The target was a DUF7674 domain-containing protein from Sediminibacterium ginsengisoli, with this sequence: MRFNHLSIDEVFKLLTQFNSDLNKFFAQYLQQEYSDLEKERLYYLDIAEIGRFIISNIETKTHIFTNFFVQVELILSNCDTDIENLVVVGLFESLQNSSSGKVDYHTYFDKWLLPVSKDKWNRLIDQWEGQKLTRD

The starting design was a 74-residue minibinder: MTRRERYVAEFKELLSLKLSGAINIAMSTLRAYTAELFERVMKTNNEELKKEITELMKDVDKAYEADQEARARR

Structure prediction before any mutation:
């Protein structure tokens, strides 16, 4: 029993069900990857696929980003350490990796990242770029 | 080829590409992918795949630690 923390199923529902295109995309992905009900999940791969959907929309469908990052903020405010790591290492790092060469991940998402998300997003940049924030 | 066999092969390729400089995946991401796959494979009866993922996990952990040390020096 969780102490008001989201379950992993609730996390994926929050990330996908607010938008019909994303929900359809993710449902098709799950059907292709997990056709048997007894298949063990690979959650870090699953959440990275959601990240790929977000990146595919950075030029044409950014209107969904406000609601998406509201869900991310809700998750990060109501999760245990395992789910936090899934969001930060699974989703945020995937977004930062995939945005390289397309948008500047240091600033591009700033208009949608809410306070908890922005703190963890920036800490993640520090980790894989070293101590660049100390130079600013 | 099973999905788990496919992913072991794919993660080996990702590590190789990362170490050669051909791609810029974060090592923490690759480590998380590999650790999750490792747990799933270790529950199977596929002893050859268990050996393969164990070697991959060792290589990924080594590369992860080297990457963390390099970042700490900057």
């Amino acid at each position: 029993m969780r102490f008001n923390h989201l379950s992993i199923d609730e996390v994926f529902k929050l990330l996908t069900q607010f938008n019909s295109d994303l929900n359809k995309f993710f449902a098709q992905y799950l059907q292709q990857e997990y056709s048997d009900l007894e298949k063990e999940r690979l959650y870090y791969l699953d959440i990275a696929e959601i990240g790929r959907f977000i990146i595919s929309n950075i030029e044409t469908k950014t209107h969904i980003f406000t609601n998406f990052f509201v869900q991310v903020e809700l998750i990060l405010s109501n999760c245990d350490t395992d789910i936090e790591n899934l969001v930060v290492v699974g989703l945020f790092e995937s977004l930062q990796n995939s945005s390289s060469g397309k948008v500047d991940y240091h600033t591009y998402f700033d208009k949608w990242l809410l306070p908890v998300s922005k703190d963890k997003w920036n800490r993640l940049i520090d980790q894989w770029e070293g101590q660049k924030l100390t130079r600013d | 080829m099973t999905r788990r066999e496919r992913y072991v092969a794919e993660f080996k390729e990702l590590l190789s590409l990362k170490l050669s400089g051909a791609i810029n995946i974060a090592m923490s991401t690759l480590r998380a992918y590999t650790a999750e796959l490792f747990e799933r494979v270790m529950k199977t009866n596929n002893e050859e795949l268990k050996k393969e993922i164990t070697e991959l996990m060792k290589d990924v952990d080594k590369a992860y630690e080297a990457d963390q040390e390099a970042r700490a020096r900057r």

At one end of the site, the binder's first two helices met the target's acidic Glu33 and Glu40 and the largely hydrophobic stretch of Leu42, Tyr43, Tyr44 and Leu45. At the other, a binder loop and the start of helix 2 lay against the target's Glu93, while that loop and helix 3 touched the target's Trp128.

Nothing was measured in the laboratory: every structure and outcome here was computed. Each design was an edit of the baseline, meaning the best binder up to that point, and was compared with it.

## Design 1: Arg3Phe

With Arg3Phe in place, the binder was predicted to fall far short of the baseline. In helix 1, Arg3 had formed a salt bridge and a backbone hydrogen bond with the target's Glu33 and rested against its Tyr34. Phenylalanine can supply neither polar interaction, a plausible reason why no reliable complex emerged.

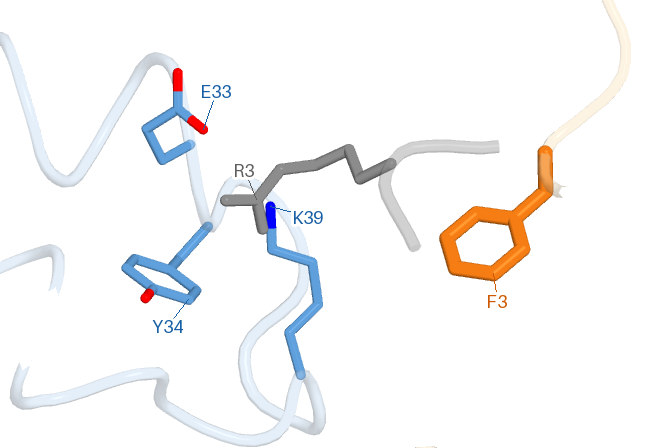
Arg3Phe overlaid on the baseline pose near the target's Glu33 and Tyr34, with the old side chain gray, the new one orange and target residues blue. Throughout, dashed lines are the polar contacts of just the one model drawn; a bond that most other predictions lack is treated as absent in the text.

## Design 2: Ala32Glu and Leu37Met

For predicted binding, Ala32Glu with Leu37Met was highly detrimental. In helix 2, Ala32 had sat against the target's Tyr44, and Leu37 against its Leu42. Putting a larger, charged side chain in alanine's place may have disturbed the fit, but the variant could not be placed with confidence, and either edit could have been responsible.

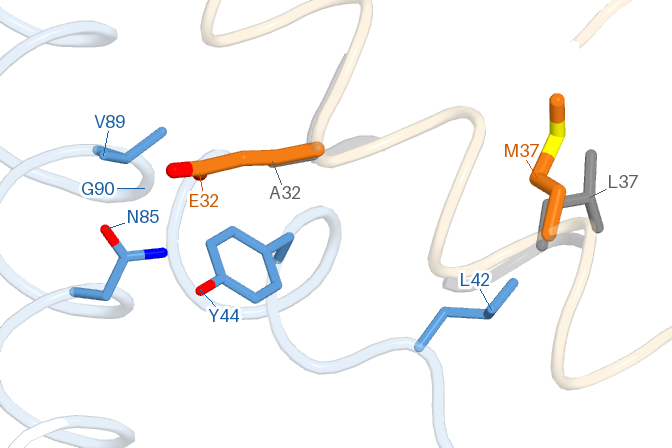
Ala32Glu and Leu37Met overlaid on the baseline pose near the target's Leu42 and Tyr44.

## Design 3: Arg3Tyr

In the presence of Arg3Tyr, modelled binding appeared greatly diminished, again with no dependable pose. Tyrosine can donate a hydrogen bond but lacks arginine's charge. Both aromatic replacements therefore suggested that this acidic part of the target suited a flexible, positive side chain.

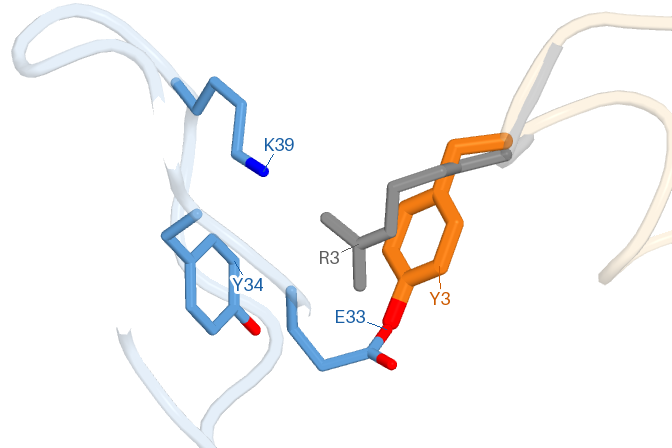
Arg3Tyr overlaid on the baseline pose beside the target's Glu33 and Tyr34.

## Design 4: Arg40Tyr

With Arg40Tyr, affinity was expected to drop sharply. Arg40, in helix 2, had made a salt bridge with the target's Glu40 and a hydrogen bond to the backbone of its Arg41. The variant's position on the target was uncertain. The starting design may have depended on that charge pair, and it remained the baseline.

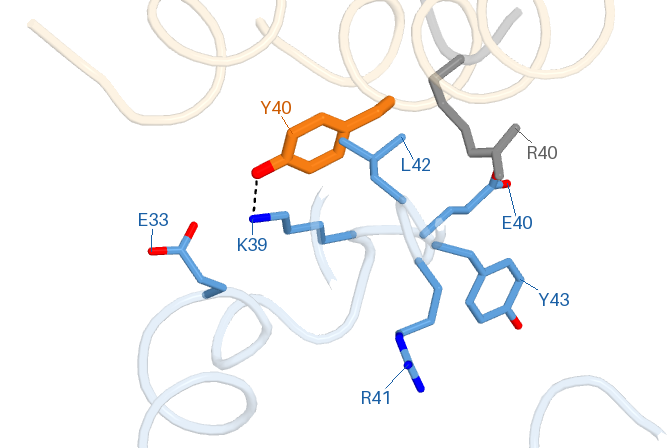
Arg40Tyr near the target's Glu40, Arg41 and Leu42.

## Design 5: Tyr33Gln

Under Tyr33Gln, predicted binding was better. The binder's Tyr33, in helix 2, had packed against the target's Tyr44 and Leu45. Glutamine kept both contacts and added a hydrogen bond to the Tyr44 backbone, so its amide probably satisfied a polar group within this hydrophobic patch. The binder's Ile25 and Ser28 also gained contacts. The edit was carried forward.

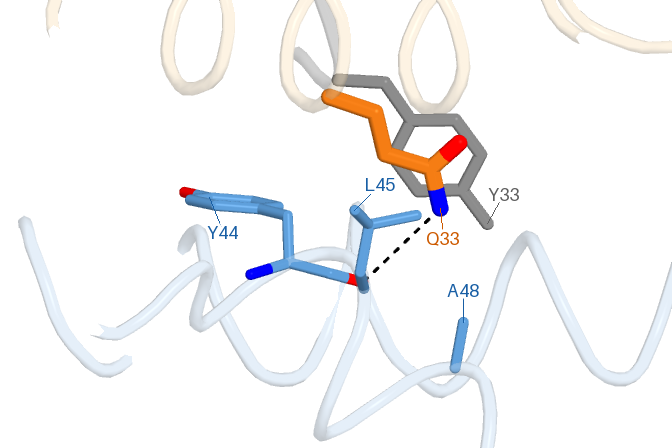
Tyr33Gln beside the target's Tyr44 and Leu45.

## Design 6: Ala26Ser and Ser28Arg

With Ala26Ser and Ser28Arg in place, the binder underperformed the baseline in the prediction. Ser26, in the loop, gained a hydrogen bond to the target's Glu93, while Arg28, in helix 2, formed a salt bridge with it. However, the binder's Thr29 lost its hydrogen bonds to that glutamate, and positions 25 and 26 lost contact with the target's Asn97. The new interactions may have displaced more useful ones.

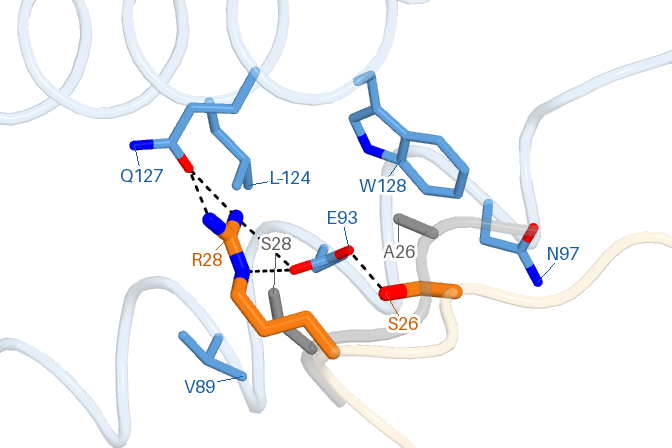
Ala26Ser and Ser28Arg around the target's Glu93, Asn97 and Gln127.

## Design 7: Ile25Val and Ala26Met

Ile25Val with Ala26Met was computed to be detrimental to binding. Ile25 had leaned on the target's Asn97, whereas the shorter valine only grazed its Trp128. Met26 reached the target's Leu124 and Gln127 but lost the backbone hydrogen bond to Asn97. As in the previous design, weaker predicted binding accompanied a loop detached from Asn97.

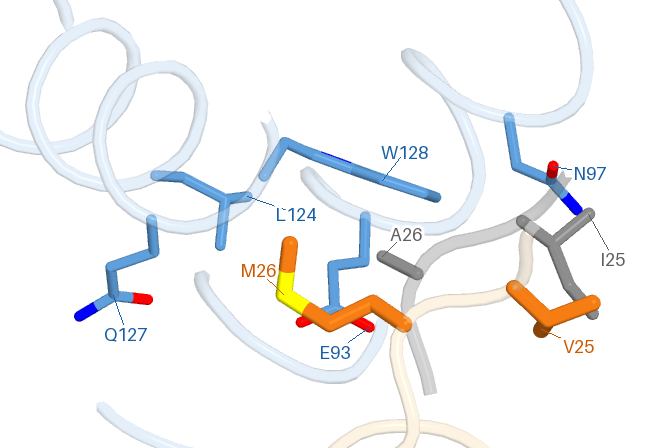
Ile25Val and Ala26Met near the target's Asn97, Leu124 and Trp128.

## Design 8: Ala26His

In the presence of Ala26His, predicted binding appeared enhanced. Histidine preserved alanine's packing against the target's Glu93 and Trp128 and its backbone hydrogen bond to Asn97, then added a hydrogen bond to Gln96. It seemed to extend the loop's grip without uprooting it. Farther away, the binder's Arg3 switched its salt bridge from the target's Glu33 to Glu38. This became the baseline.

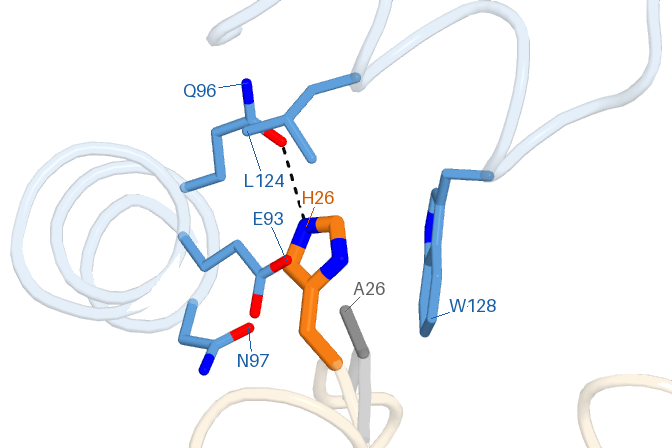
Ala26His among the target's Glu93, Gln96, Asn97 and Trp128.

## Design 9: Arg4Met and Lys43Ile

With Arg4Met and Lys43Ile, affinity was expected to decrease. In the baseline, Arg4 in helix 1 paired with the target's Glu38, and Lys43 in helix 2 with its Glu40. Neither hydrophobic replacement held a lasting contact. Losing salt bridges along this acidic loop was the likely cost, though the share of each was unknown.

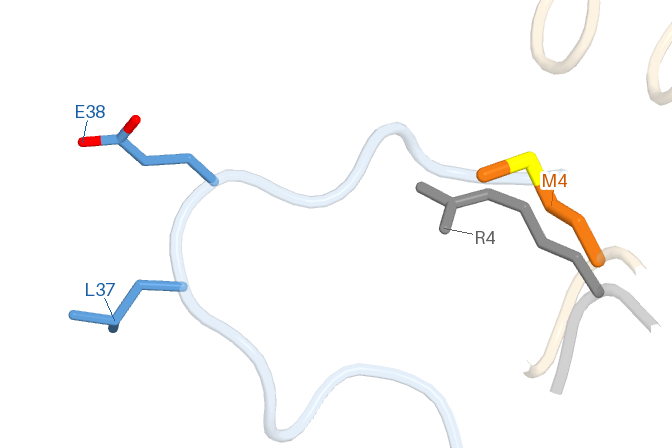
Arg4Met near the target's Leu37 and Glu38.

## Design 10: Gln33Ile

Under Gln33Ile, modelled binding was much worse. Isoleucine still packed against the target's Tyr44 and Leu45 but could not hydrogen-bond to the Tyr44 backbone. The original tyrosine had lacked that bond too, strengthening the inference that it was the source of glutamine's advantage.

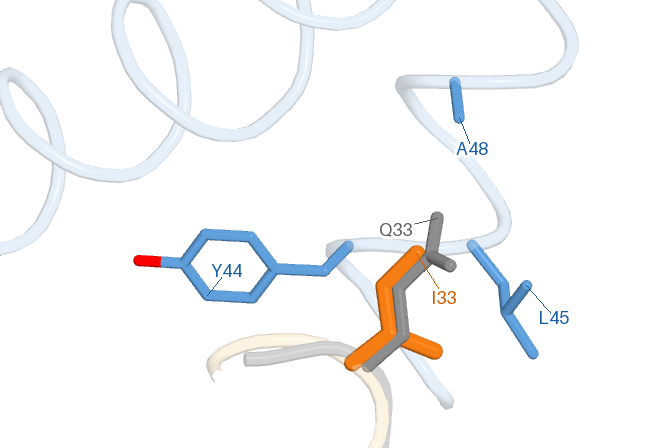
Gln33Ile against the target's Tyr44 and Leu45.

## Design 11: His26Lys and Arg40Tyr

With His26Lys and Arg40Tyr in place, the binder was predicted to outperform the baseline. Lys26 kept the hydrogen bonds to the target's Gln96 and Asn97, added one to Tyr105, and formed a salt bridge with Glu129. The binder's Tyr40 gave up arginine's polar interactions and simply rested against the target's Glu40.

Arg40Tyr alone had fared very poorly in the starting design. Lysine's new contacts, or the edits adopted since, may have offset its cost, but neither edit was tested alone on this baseline. Both were carried forward.

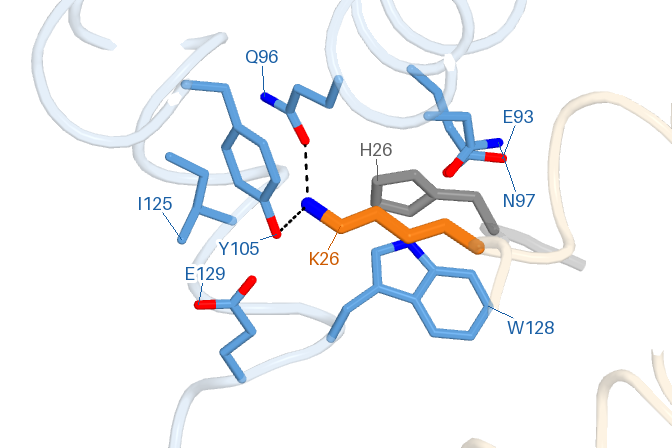
His26Lys among the target's Gln96, Asn97, Tyr105 and Glu129.

## Design 12: Lys26Arg

For predicted binding, Lys26Arg was severely detrimental. Arginine kept the bonds to the target's Gln96 and Asn97 but lost Tyr105 and Glu129, bonding instead to the backbone of Leu124. The binder's Arg3 also moved its salt bridge from the target's Glu38 back to Glu33. Charge alone was apparently insufficient, and the broad guanidinium group may not have fitted where lysine's compact amine did.

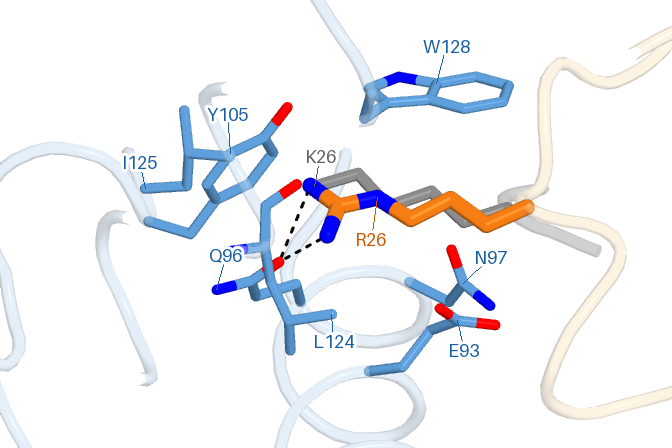
Lys26Arg near the target's Gln96, Tyr105 and Leu124.

## Design 13: Phe11Leu and Arg74His

In the presence of Phe11Leu and Arg74His, computed binding appeared diminished. Phe11, in helix 1, had touched the target's Leu45, while the terminal Arg74 had reached its Gln131 and the backbone of Trp128. Both replacements were shorter and neither stayed in contact, so lost reach at either position could explain the result.

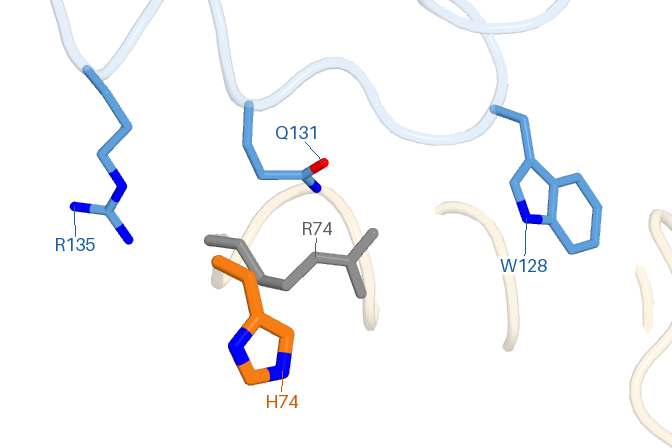
Arg74His near the target's Trp128 and Gln131.

## Design 14: Met27Val and Gln68Met

With Met27Val and Gln68Met, affinity was expected to increase. Met27 in the loop and Gln68 in helix 3 had only brushed the target's Trp128, but both replacements packed against it. Covering the broad indole ring with nonpolar side chains probably outweighed small losses at the binder's Lys26 and Ser28. The pair entered the baseline, with the credit undivided.

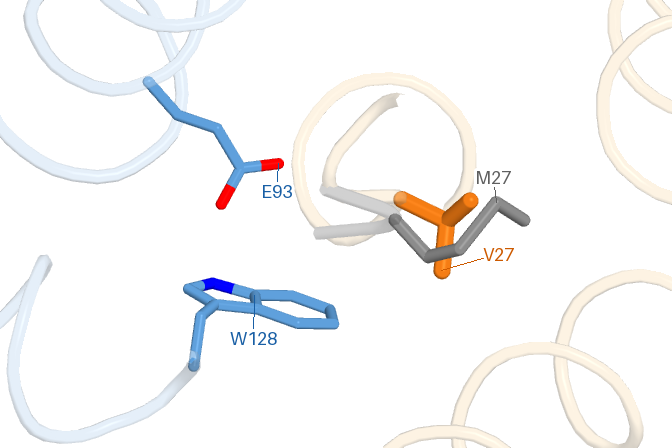
Met27Val beside the target's Glu93 and Trp128.

## Design 15: Asp67Ala

Under Asp67Ala, predicted binding was worse. Both the old and new residues at this helix 3 position packed against the target's Trp128, so the contacts did not explain the decline.

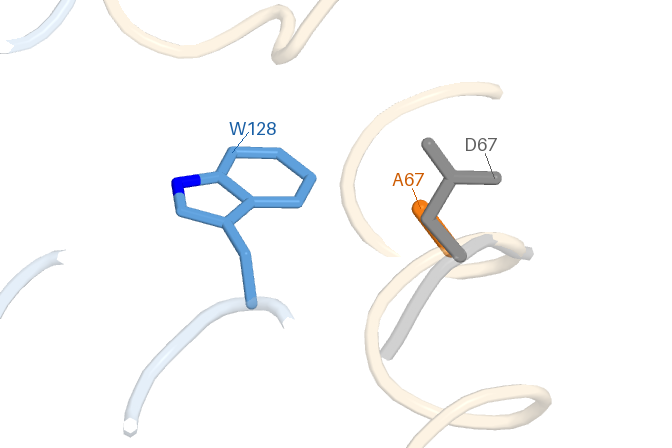
Asp67Ala next to the target's Trp128.

## Design 16: Thr29Asn

With Thr29Asn in place, the modelled binder trailed the baseline by a wide margin. Near the start of helix 2, Thr29 had hydrogen-bonded to the target's Glu93 and the backbone of Val89. Asparagine added bonds to the target's Gly90 and Ser94 but lost the side-chain bond to Glu93, and the binder's Arg71 lost its bond to the target's Gln127. A well-placed hydroxyl seemed to be worth more than extra partners.

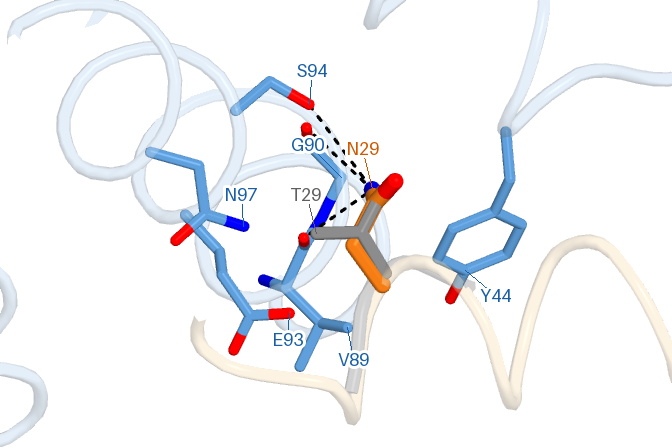
Thr29Asn among the target's Val89, Gly90, Glu93 and Ser94.

## Design 17: Tyr7Pro and Gln33Leu

Tyr7Pro with Gln33Leu was predicted to be highly detrimental to binding, and no trustworthy pose was found. The binder's Tyr7 had hydrogen-bonded to the target's Glu33 and packed against its Leu42 and Leu45. Proline likely removed those interactions and distorted helix 1, while leucine lacked the amide that had bonded to the target's Tyr44. Either could have done the damage.

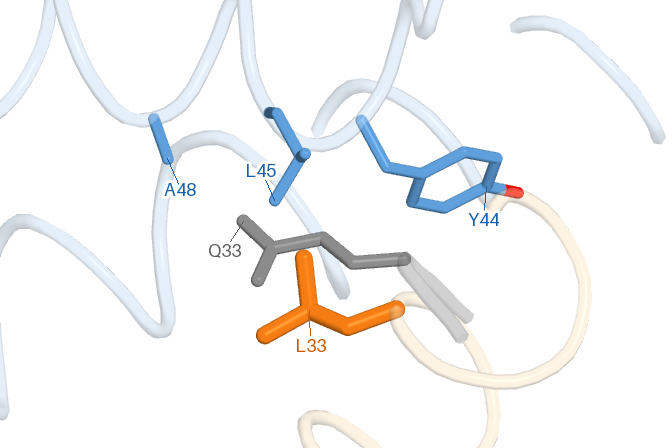
Gln33Leu near the target's Tyr44 and Leu45.

## Design 18: Gln33Leu and Tyr40Arg

In the presence of Gln33Leu and Tyr40Arg, predicted binding appeared much diminished. Leu33 kept its packing but lost the bond to the target's Tyr44 backbone, as isoleucine had. The binder's Tyr40 had by then settled against the target's Glu40, Arg41 and Leu42. Arginine restored the salt bridge with Glu40 but packed less widely, and the binder's Phe11 and Leu37 also lost contacts. The isoleucine result made position 33 a likely contributor, leaving the effect of Tyr40Arg unresolved.

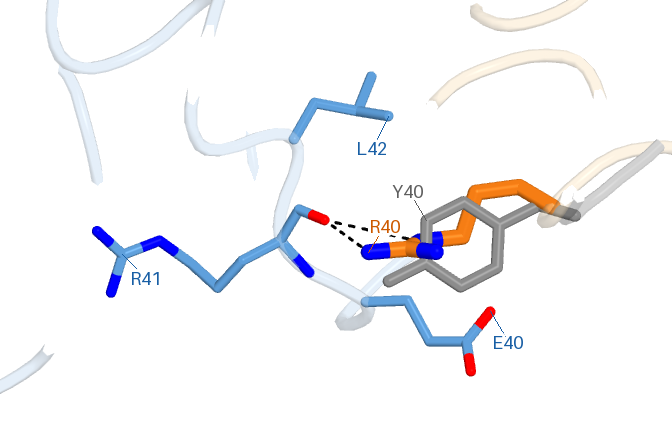
Tyr40Arg beside the target's Glu40, Arg41 and Leu42.

## The resulting binder

The best overall was design 14, which had a confidently modelled interface and was predicted to bind far better than the starting design. It carried Ala26Lys, Met27Val, Tyr33Gln, Arg40Tyr and Gln68Met.

Its sequence was: MTRRERYVAEFKELLSLKLSGAINIKVSTLRAQTAELFEYVMKTNNEELKKEITELMKDVDKAYEADMEARARR

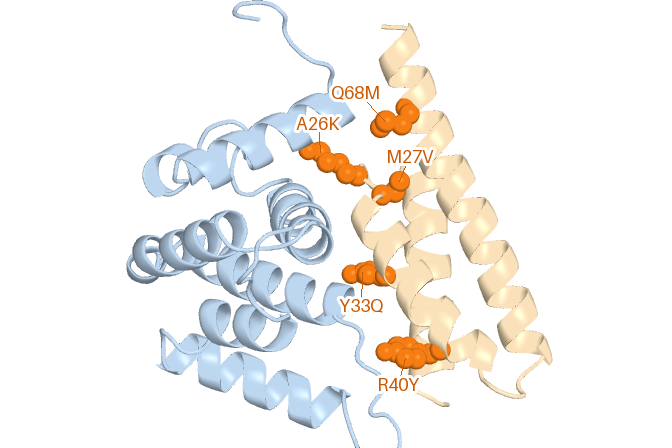
The whole final complex, with the target pale blue, the binder pale orange and side chains that differ from the start as orange spheres.

## What this target wants

The predictions favored polar groups placed precisely within well-packed surfaces. The clearest were the binder's Gln33, bonded to the target's Tyr44 backbone, and Thr29, bonded to its Glu93. Position 26 did best as lysine, reaching the target's Gln96, Tyr105 and Glu129 while its backbone held Asn97.

The target's acidic Glu33, Glu38 and Glu40 favored positive partners, especially the binder's Arg3, with support from Arg4 or Lys43. Binder position 40 depended on context, with tyrosine tolerated in the improved design. The binder's Tyr7, Phe11, Ala32 and Leu37 covered the target's Leu42, Tyr44 and Leu45, although edits there were only tested in pairs. The target's Trp128 favored nonpolar packing from the binder's Val27 and Met68 together, with Asp67 retained alongside.

The predictions argued against aromatics at binder position 3, arginine at 26, asparagine at 29, purely hydrophobic residues at 33, and new contacts gained by pulling the binder away from the target's Glu93 or Asn97.